# Editing a minibinder against ribonuclease VapC

Target, ribonuclease VapC from an Actinomycetes bacterium (possibly a single domain): MIIYCDSSVLLKRVLDEAGAAEFRSQFQGFIDGGTALATSALGELEVSRVCRRHFGDEGLEDARAALEDIAIMAVSDAILRNAADIPHRHLRSADAIHVASAFTLRADLVLTEDRQMRTACEELGLPVG

Starting binder, 63 residues: NRLQEVFRLYYGAVHAETPEEREKYKKQLEELGEELGAEGDFSLKALADFLVWRLEEAEAAAQ

Computed backbone of the complex, before any changes:
Amino acid sequence: MIIYCDSSVLLKRVLDEAGAAEFRSQFQGFIDGGTALATSALGELEVSRVCRRHFGDEGLEDARAALEDIAIMAVSDAILRNAADIPHRHLRSADAIHVASAFTLRADLVLTEDRQMRTACEELGLPVG
Amino acid sequence: NRLQEVFRLYYGAVHAETPEEREKYKKQLEELGEELGAEGDFSLKALADFLVWRLEEAEAAAQ
Repeated sequence: MIIYCDSSVLLKRVLDEAGAAEFRSQFQGFIDGGTALATSALGELEVSRVCRRHFGDEGLEDARAALEDIAIMAVSDAILRNAADIPHRHLRSADAIHVASAFTLRADLVLTEDRQMRTACEELGLPVG
Repeated sequence: NRLQEVFRLYYGAVHAETPEEREKYKKQLEELGEELGAEGDFSLKALADFLVWRLEEAEAAAQ
């Protein structure tokens, strides 16, 4: 089983939010169960930028922790072209790159905390959790 | 296909028209998670457990 994680899910591993401890316990179940977890270079960038904004200069360590046990796929020219061609009227460019990356990876599921991303995945018939 | 069954039960709960129907689907997903664990499919068990947690999180948010 292959799961594509966007930055919102990965950031929940390091941000101090309500329910974070239970989320981390559940997420660790994927790692312990041998699930293939992945994101893209865009997801890595988004995690890194948010961690720097939130934690300042020490944010690199937090970004590394959020990406631990996560495979990172390149954002190729083919992924960008595929993202442009997604038949969804309201999909934002970043979300289109995540969706195209998940399709290229043949992910069984997208994980996201973002309600707009969830709605887009459902409208595209892409399993989302 | 056990993965398809996990999604069927999860989306059954998500799209349920009544709280009773939602609870039936959530219970079935919990039971499937237990079956998957007993079969040694720890990857799919983890998914079932996570999706049950998502349903519970959504219930708490709706209040």

The site on the target included helical residues E22, F23, Q26, G29, F30, G33 and R118, strand residues L109 and L111, and loop residues M1, T35, D108, T112, E113 and P127 to G129. The binder faced it with helices 1 and 3.

All structures and binding outcomes here were computed, and none was measured. Each design was made from the reference, meaning the best binder up to that point, and compared with it. Edit positions refer to the binder.

## Design 1

The edits were L to F at position 3 and R to E at position 54. Their predicted effect was to reduce binding sharply. The variant could not be placed reliably on the target.

In the reference, binder L3 lay against target D108, while binder R54 formed a salt bridge with target E113 and hydrogen-bonded to the T112 backbone, near the like-charged R118. Glutamate would put a negative charge beside E113, a plausible cost, though the bulkier F3 may have contributed.

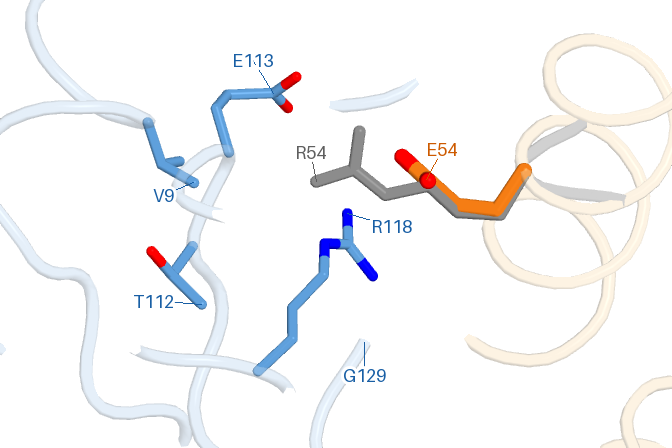
R to E at position 54, overlaid on the reference pose near target T112, E113 and R118, with the old side chain gray, the new one orange and target residues blue. Throughout, dashed lines are the polar contacts of just the one model drawn; the description keeps to bonds found in a majority of the models.

## Design 2

Computationally, the binder carrying H to K at position 15 bound more favorably than the reference. Neither side chain at this helix 1 position kept a steady contact with the target, so the contacts did not explain the gain. The K15 design became the reference.

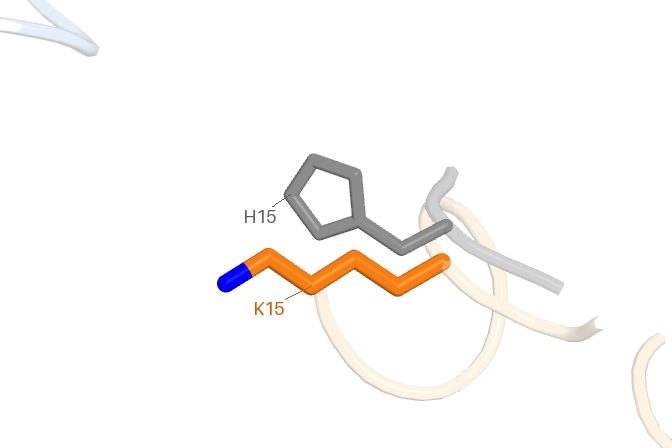
H to K at position 15, with no target residue near enough to draw.

## Design 3

With F to L at position 50 and W to F at position 53, predicted binding worsened greatly.

Both sat in helix 3. Binder L50 still reached target F23, Q26, F30 and L111, and binder F53 kept target E22, F23 and Q26 while adding G19. Binder S43 and L47 also gained contacts. The smaller side chains may have filled this largely hydrophobic surface less well, but their effects could not be separated here.

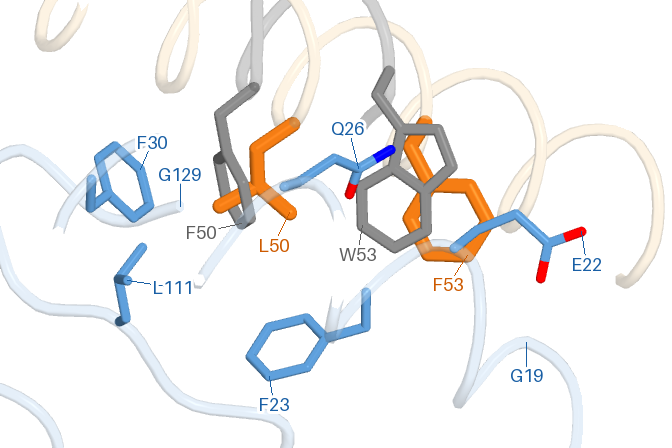
F to L at position 50 and W to F at position 53, with target E22, F23, Q26, F30 and L111.

## Design 4

The variant with F to Q at position 50 showed a large loss in predicted affinity, and its binding pose was uncertain.

Binder F50 had nestled among target F23, Q26, F30 and L111. Glutamine offers a polar amide to mostly nonpolar neighbors and cannot reproduce aromatic packing. This single edit suggested that the ring was a main anchor.

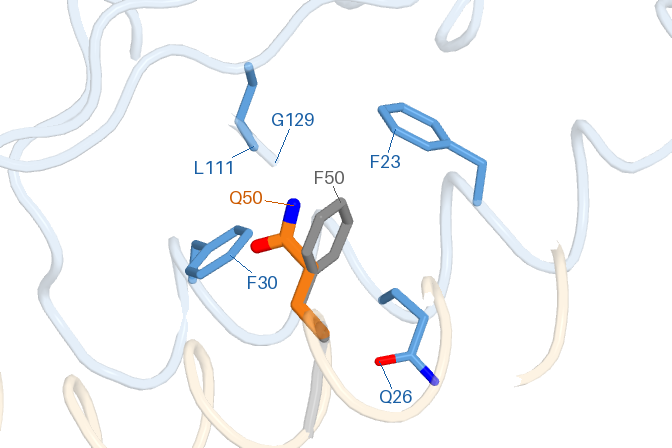
F to Q at position 50, overlaid on the reference pose beside target F23, Q26, F30 and L111.

## Design 5

The edits were L to E at position 3 and S to H at position 43. Their computed effect was to weaken binding greatly, and no dependable pose emerged.

Binder L3 had touched target D108, which glutamate might repel. Binder S43 had hydrogen-bonded to target T35 and, backbone to backbone, to G33, an arrangement a rigid histidine ring might disturb. Either edit could have been responsible.

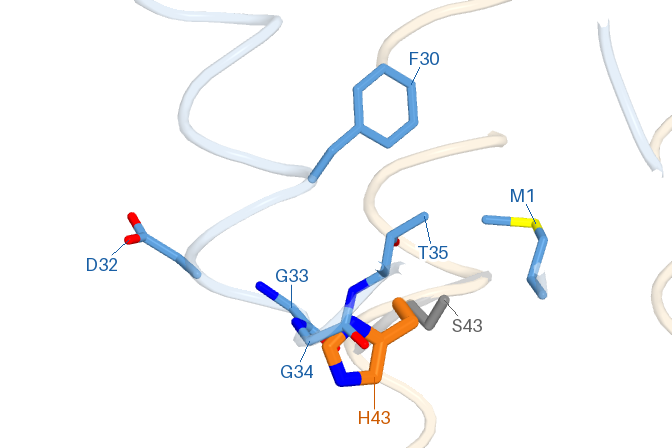
S to H at position 43, overlaid on the reference pose near target M1, G33 and T35.

## Design 6

The binder carrying F to W at position 42 and R to Q at position 54 was predicted to bind far less favorably than the reference. Its placement remained unresolved.

Binder F42 had only grazed target G33, and tryptophan added bulk there. Neutral glutamine could not replace the salt bridge from binder R54 to target E113. This was consistent with design 1, although again position 54 had not changed alone.

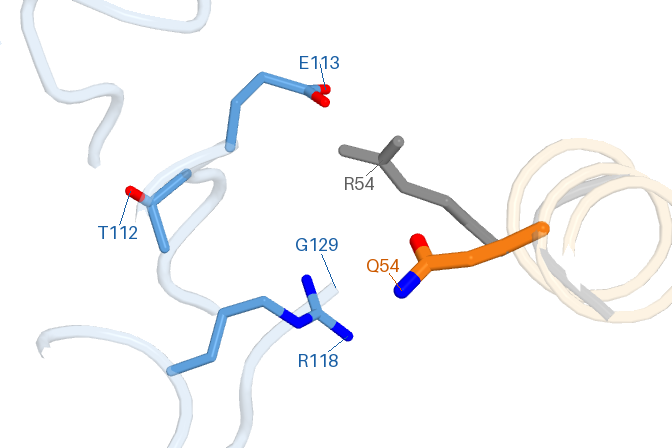
R to Q at position 54, overlaid on the reference pose near target T112, E113 and R118.

## Design 7

With A to G at position 46 and L to I at position 51, modelled binding fell steeply, and no reliable complex was obtained.

Binder A46 had rested on target G29 and F30, while binder L51 had brushed target G129. Glycine removes the packing methyl group, and both substitutions tend to make a helix less stable. Poorer packing or a loosened helix 3 could explain the result.

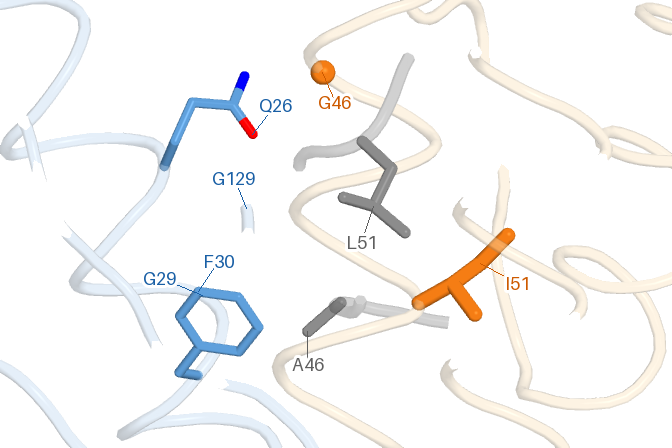
A to G at position 46 and L to I at position 51, overlaid on the reference pose with target G29, F30 and G129.

## Design 8

The variant with A to S at position 46 showed a loss in computed affinity.

Binder S46 lay against target G29 and F30, as alanine had. Its hydroxyl gained no hydrogen bond to the target to repay the cost of leaving water. This close helix-to-helix contact appeared to prefer a small nonpolar group.

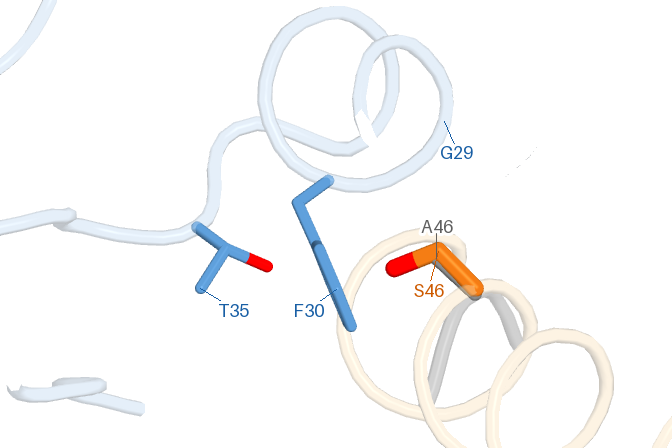
A to S at position 46, with target G29, F30 and T35.

## Design 9

The edits were F to Y at position 7 and D to E at position 49. Their predicted effect was a large reduction in binding.

Binder Y7 kept the packing on target L109 and P127, and binder E49, like aspartate, barely reached target Q26. Binder F42 and S43 even added packing on target G33 and T35. The contacts did not account for the loss, although a hydroxyl near a nonpolar patch was one possible cost.

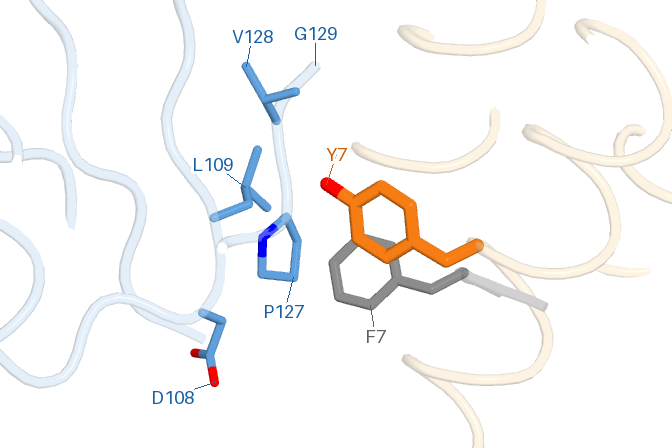
F to Y at position 7, with target D108, L109 and P127.

## Design 10

Computationally, the binder carrying L to S at position 44 and L to F at position 47 bound much less favorably than the reference. It had no well-defined pose.

Binder L44 had lightly touched target M1, and binder L47 had packed against target M1 and F30. Serine gave up hydrophobic surface, while phenylalanine may have crowded a space suited to leucine. Neither edit was tested alone.

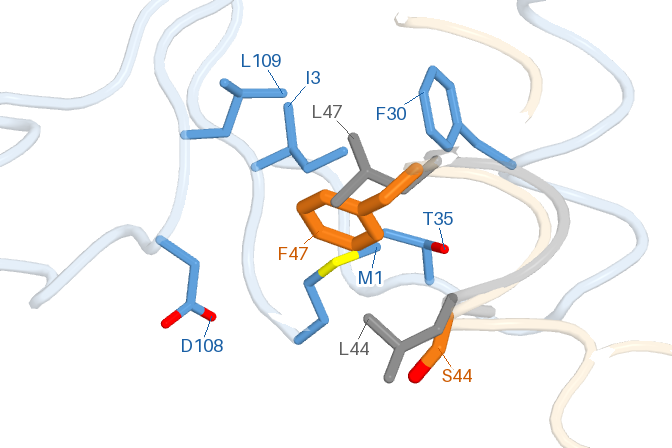
L to S at position 44 and L to F at position 47, overlaid on the reference pose near target M1, F30 and L109.

## Design 11

With F to L at position 7 and F to A at position 42, predicted binding improved.

Binder L7 kept target P127 but lost L109. Binder A42 settled against target G33, which phenylalanine had only skimmed. Because glycine has no side chain, a small partner may let the helices approach closely, though the gain belonged to the pair. Both edits entered the reference.

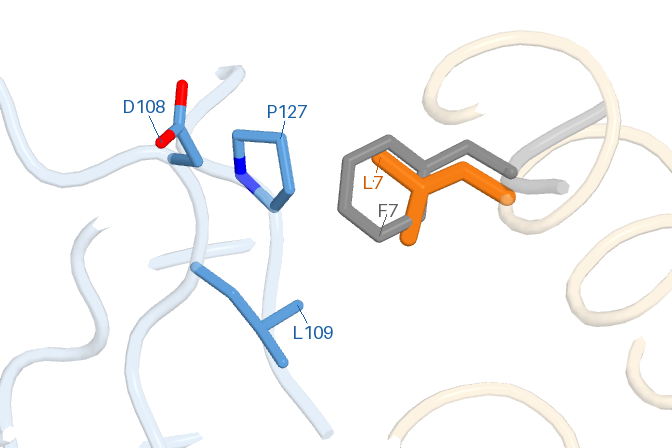
F to L at position 7, with target D108, L109 and P127.

## Design 12

The variant with R to I at position 54 showed a large drop in predicted affinity.

Binder I54 made no lasting target contact. The salt bridge to target E113 and the hydrogen bond to the T112 backbone disappeared, as did a salt bridge from binder E57 to target K12. Arginine's polar contacts apparently outweighed any repulsion from target K12 and R118, a reading that also fitted designs 1 and 6.

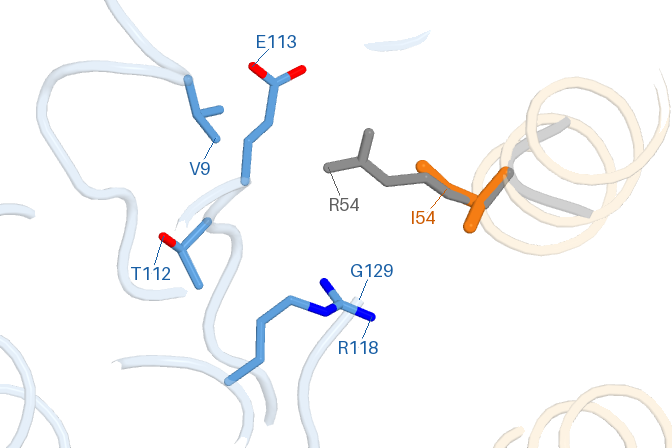
R to I at position 54, with target T112, E113 and R118.

## Design 13

The edits were E to K at position 30 and S to P at position 43. They did essentially nothing to predicted binding, and the reference stood.

Binder position 30, in helix 2, had no steady target contact with either charge. Binder P43 gave up the hydrogen bond to target T35 and only brushed M1, G33 and T35, while binder A46 lost target G29. The serine hydrogen bond therefore seemed dispensable.

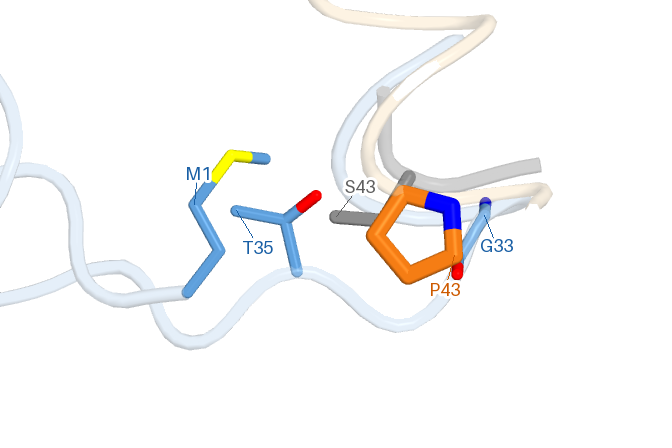
S to P at position 43, with target M1, G33 and T35.

## Design 14

The binder carrying Y to R at position 10 and W to F at position 53 was computed to bind comparably to the reference, and was not kept.

Binder R10 replaced faint contacts with target R118, V128 and G129 by a like-charge approach to R118. Binder F53 preserved the packing on target E22, F23 and Q26, and binder F50 gained target F27. A smaller aromatic seemed adequate at 53, pointing toward L50 as the likelier cause of the loss in design 3.

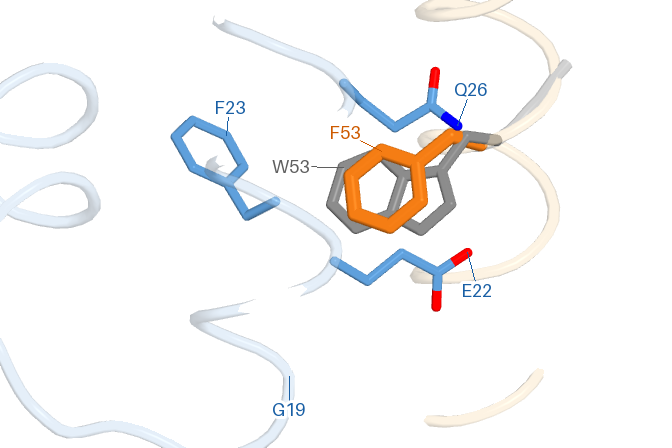
W to F at position 53, with target E22, F23 and Q26.

## Design 15

With L to I at position 3 and S to Q at position 43, predicted binding held.

Binder I3 kept target D108 and added M1. Binder Q43 traded the hydrogen bond to target T35 for bonds to the M1 and G34 backbones, and packed against those residues and T35. The extra contacts brought no net benefit, perhaps because ordering a flexible side chain has a cost. The reference was unchanged.

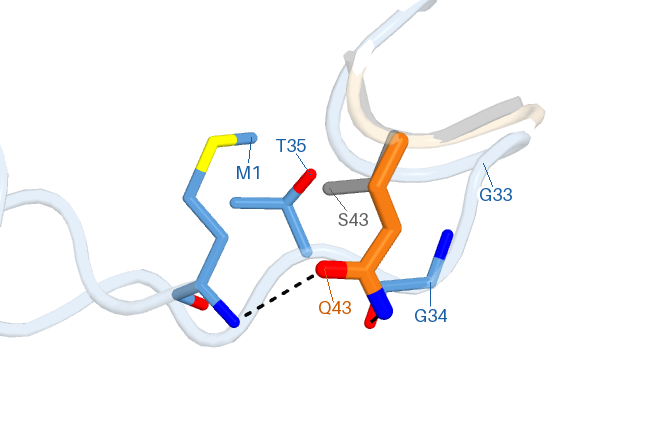
S to Q at position 43, with target M1, G33, G34 and T35.

## Design 16

The variant with W to N at position 53 showed a large loss in modelled affinity.

Binder N53 retained target Q26 but no longer reached E22 or F23, and the salt bridge from binder E57 to target K12 was lost. A short polar side chain probably could not cover the helix face that tryptophan and phenylalanine had both spanned.

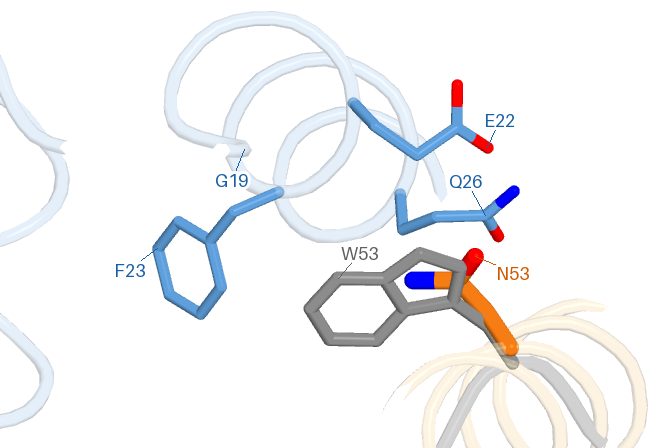
W to N at position 53, with target E22, F23 and Q26.

## Design 17

The edits were Y to H at position 11 and L to F at position 51. Their predicted effect was to improve binding.

Binder H11 preserved the hydrogen bond to the target V128 backbone, and binder F51 turned a glancing contact with target G129 into packing. Binder L7 and L47 gained target L109, and binder L44 packed on target M1. Binder E57 lost its salt bridge to target K12, while R54 lost its like-charge approach to that lysine. Snugger nonpolar packing may explain the gain, but neither edit was isolated. Both joined the reference.

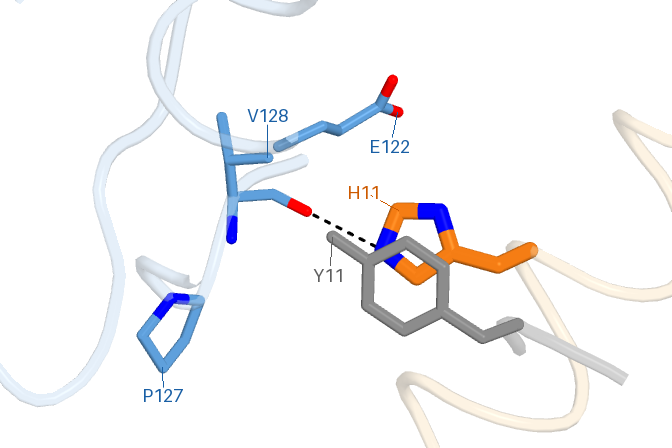
Y to H at position 11, with target E122, P127 and V128.

## Design 18

Computationally, the binder carrying L to Y at position 7 and W to M at position 53 bound far less favorably than the reference.

Binder Y7 added target P127 to L109, while binder M53 kept target F23 and Q26 but lost E22. Binder H11 and S43 lost hydrogen bonds to the target V128 and G33 backbones, binder A42 left G33, and binder E57 approached the like-charged target E113. New packing by binder Y10 and F51 apparently did not compensate. Either edit might have shifted the fit.

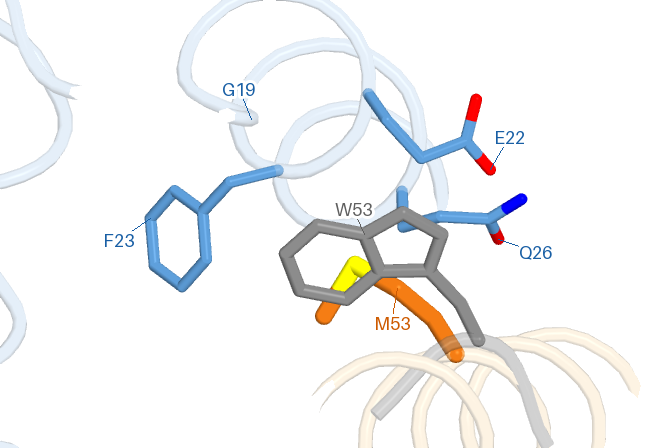
W to M at position 53, with target E22, F23 and Q26.

## The final binder

Design 17 was the best overall, with a confidently modelled interface and far better predicted binding than the start. It carried L7, H11, K15, A42 and F51.

Final sequence: NRLQEVLRLYHGAVKAETPEEREKYKKQLEELGEELGAEGDASLKALADFFVWRLEEAEAAAQ

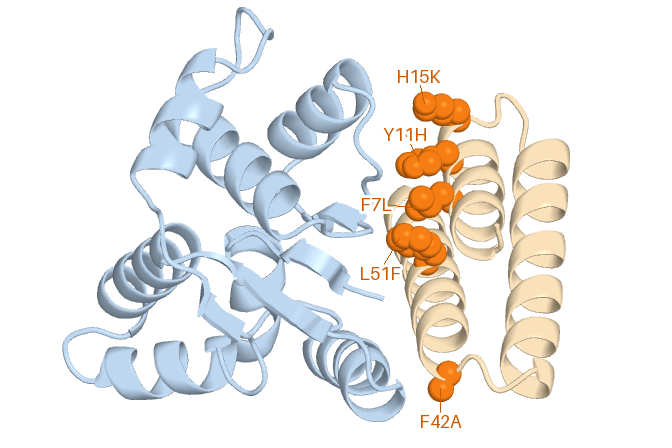
The whole final complex, with the target pale blue, the binder pale orange and side chains that differ from the start as orange spheres.

## What the target wants

The predictions favored an interface carried by binder helix 3: phenylalanine at 50 against target F23, Q26, F30 and L111, an aromatic at 53 across target E22, F23 and Q26, and arginine at 54 for target E113 and the T112 backbone. Alanine suited position 46 against target G29 and F30, and the best design retained leucines at 44 and 47 beside target M1.

Around this core, paired edits favored L7 with A42, and H11 with F51, where position 11 donated a hydrogen bond to the target V128 backbone. K15 helped without an evident contact. Position 43 tolerated proline or glutamine, and position 3 isoleucine, each alongside another edit.

The predictions argued most directly against polar replacements at 46, 50 and 53, and against removing R54. Tyrosine at 7, leucine at 50, phenylalanine at 47, glycine at 46 and glutamate at 3 were also suspect, though they appeared only in combinations. Added contacts alone did not reliably improve predicted binding.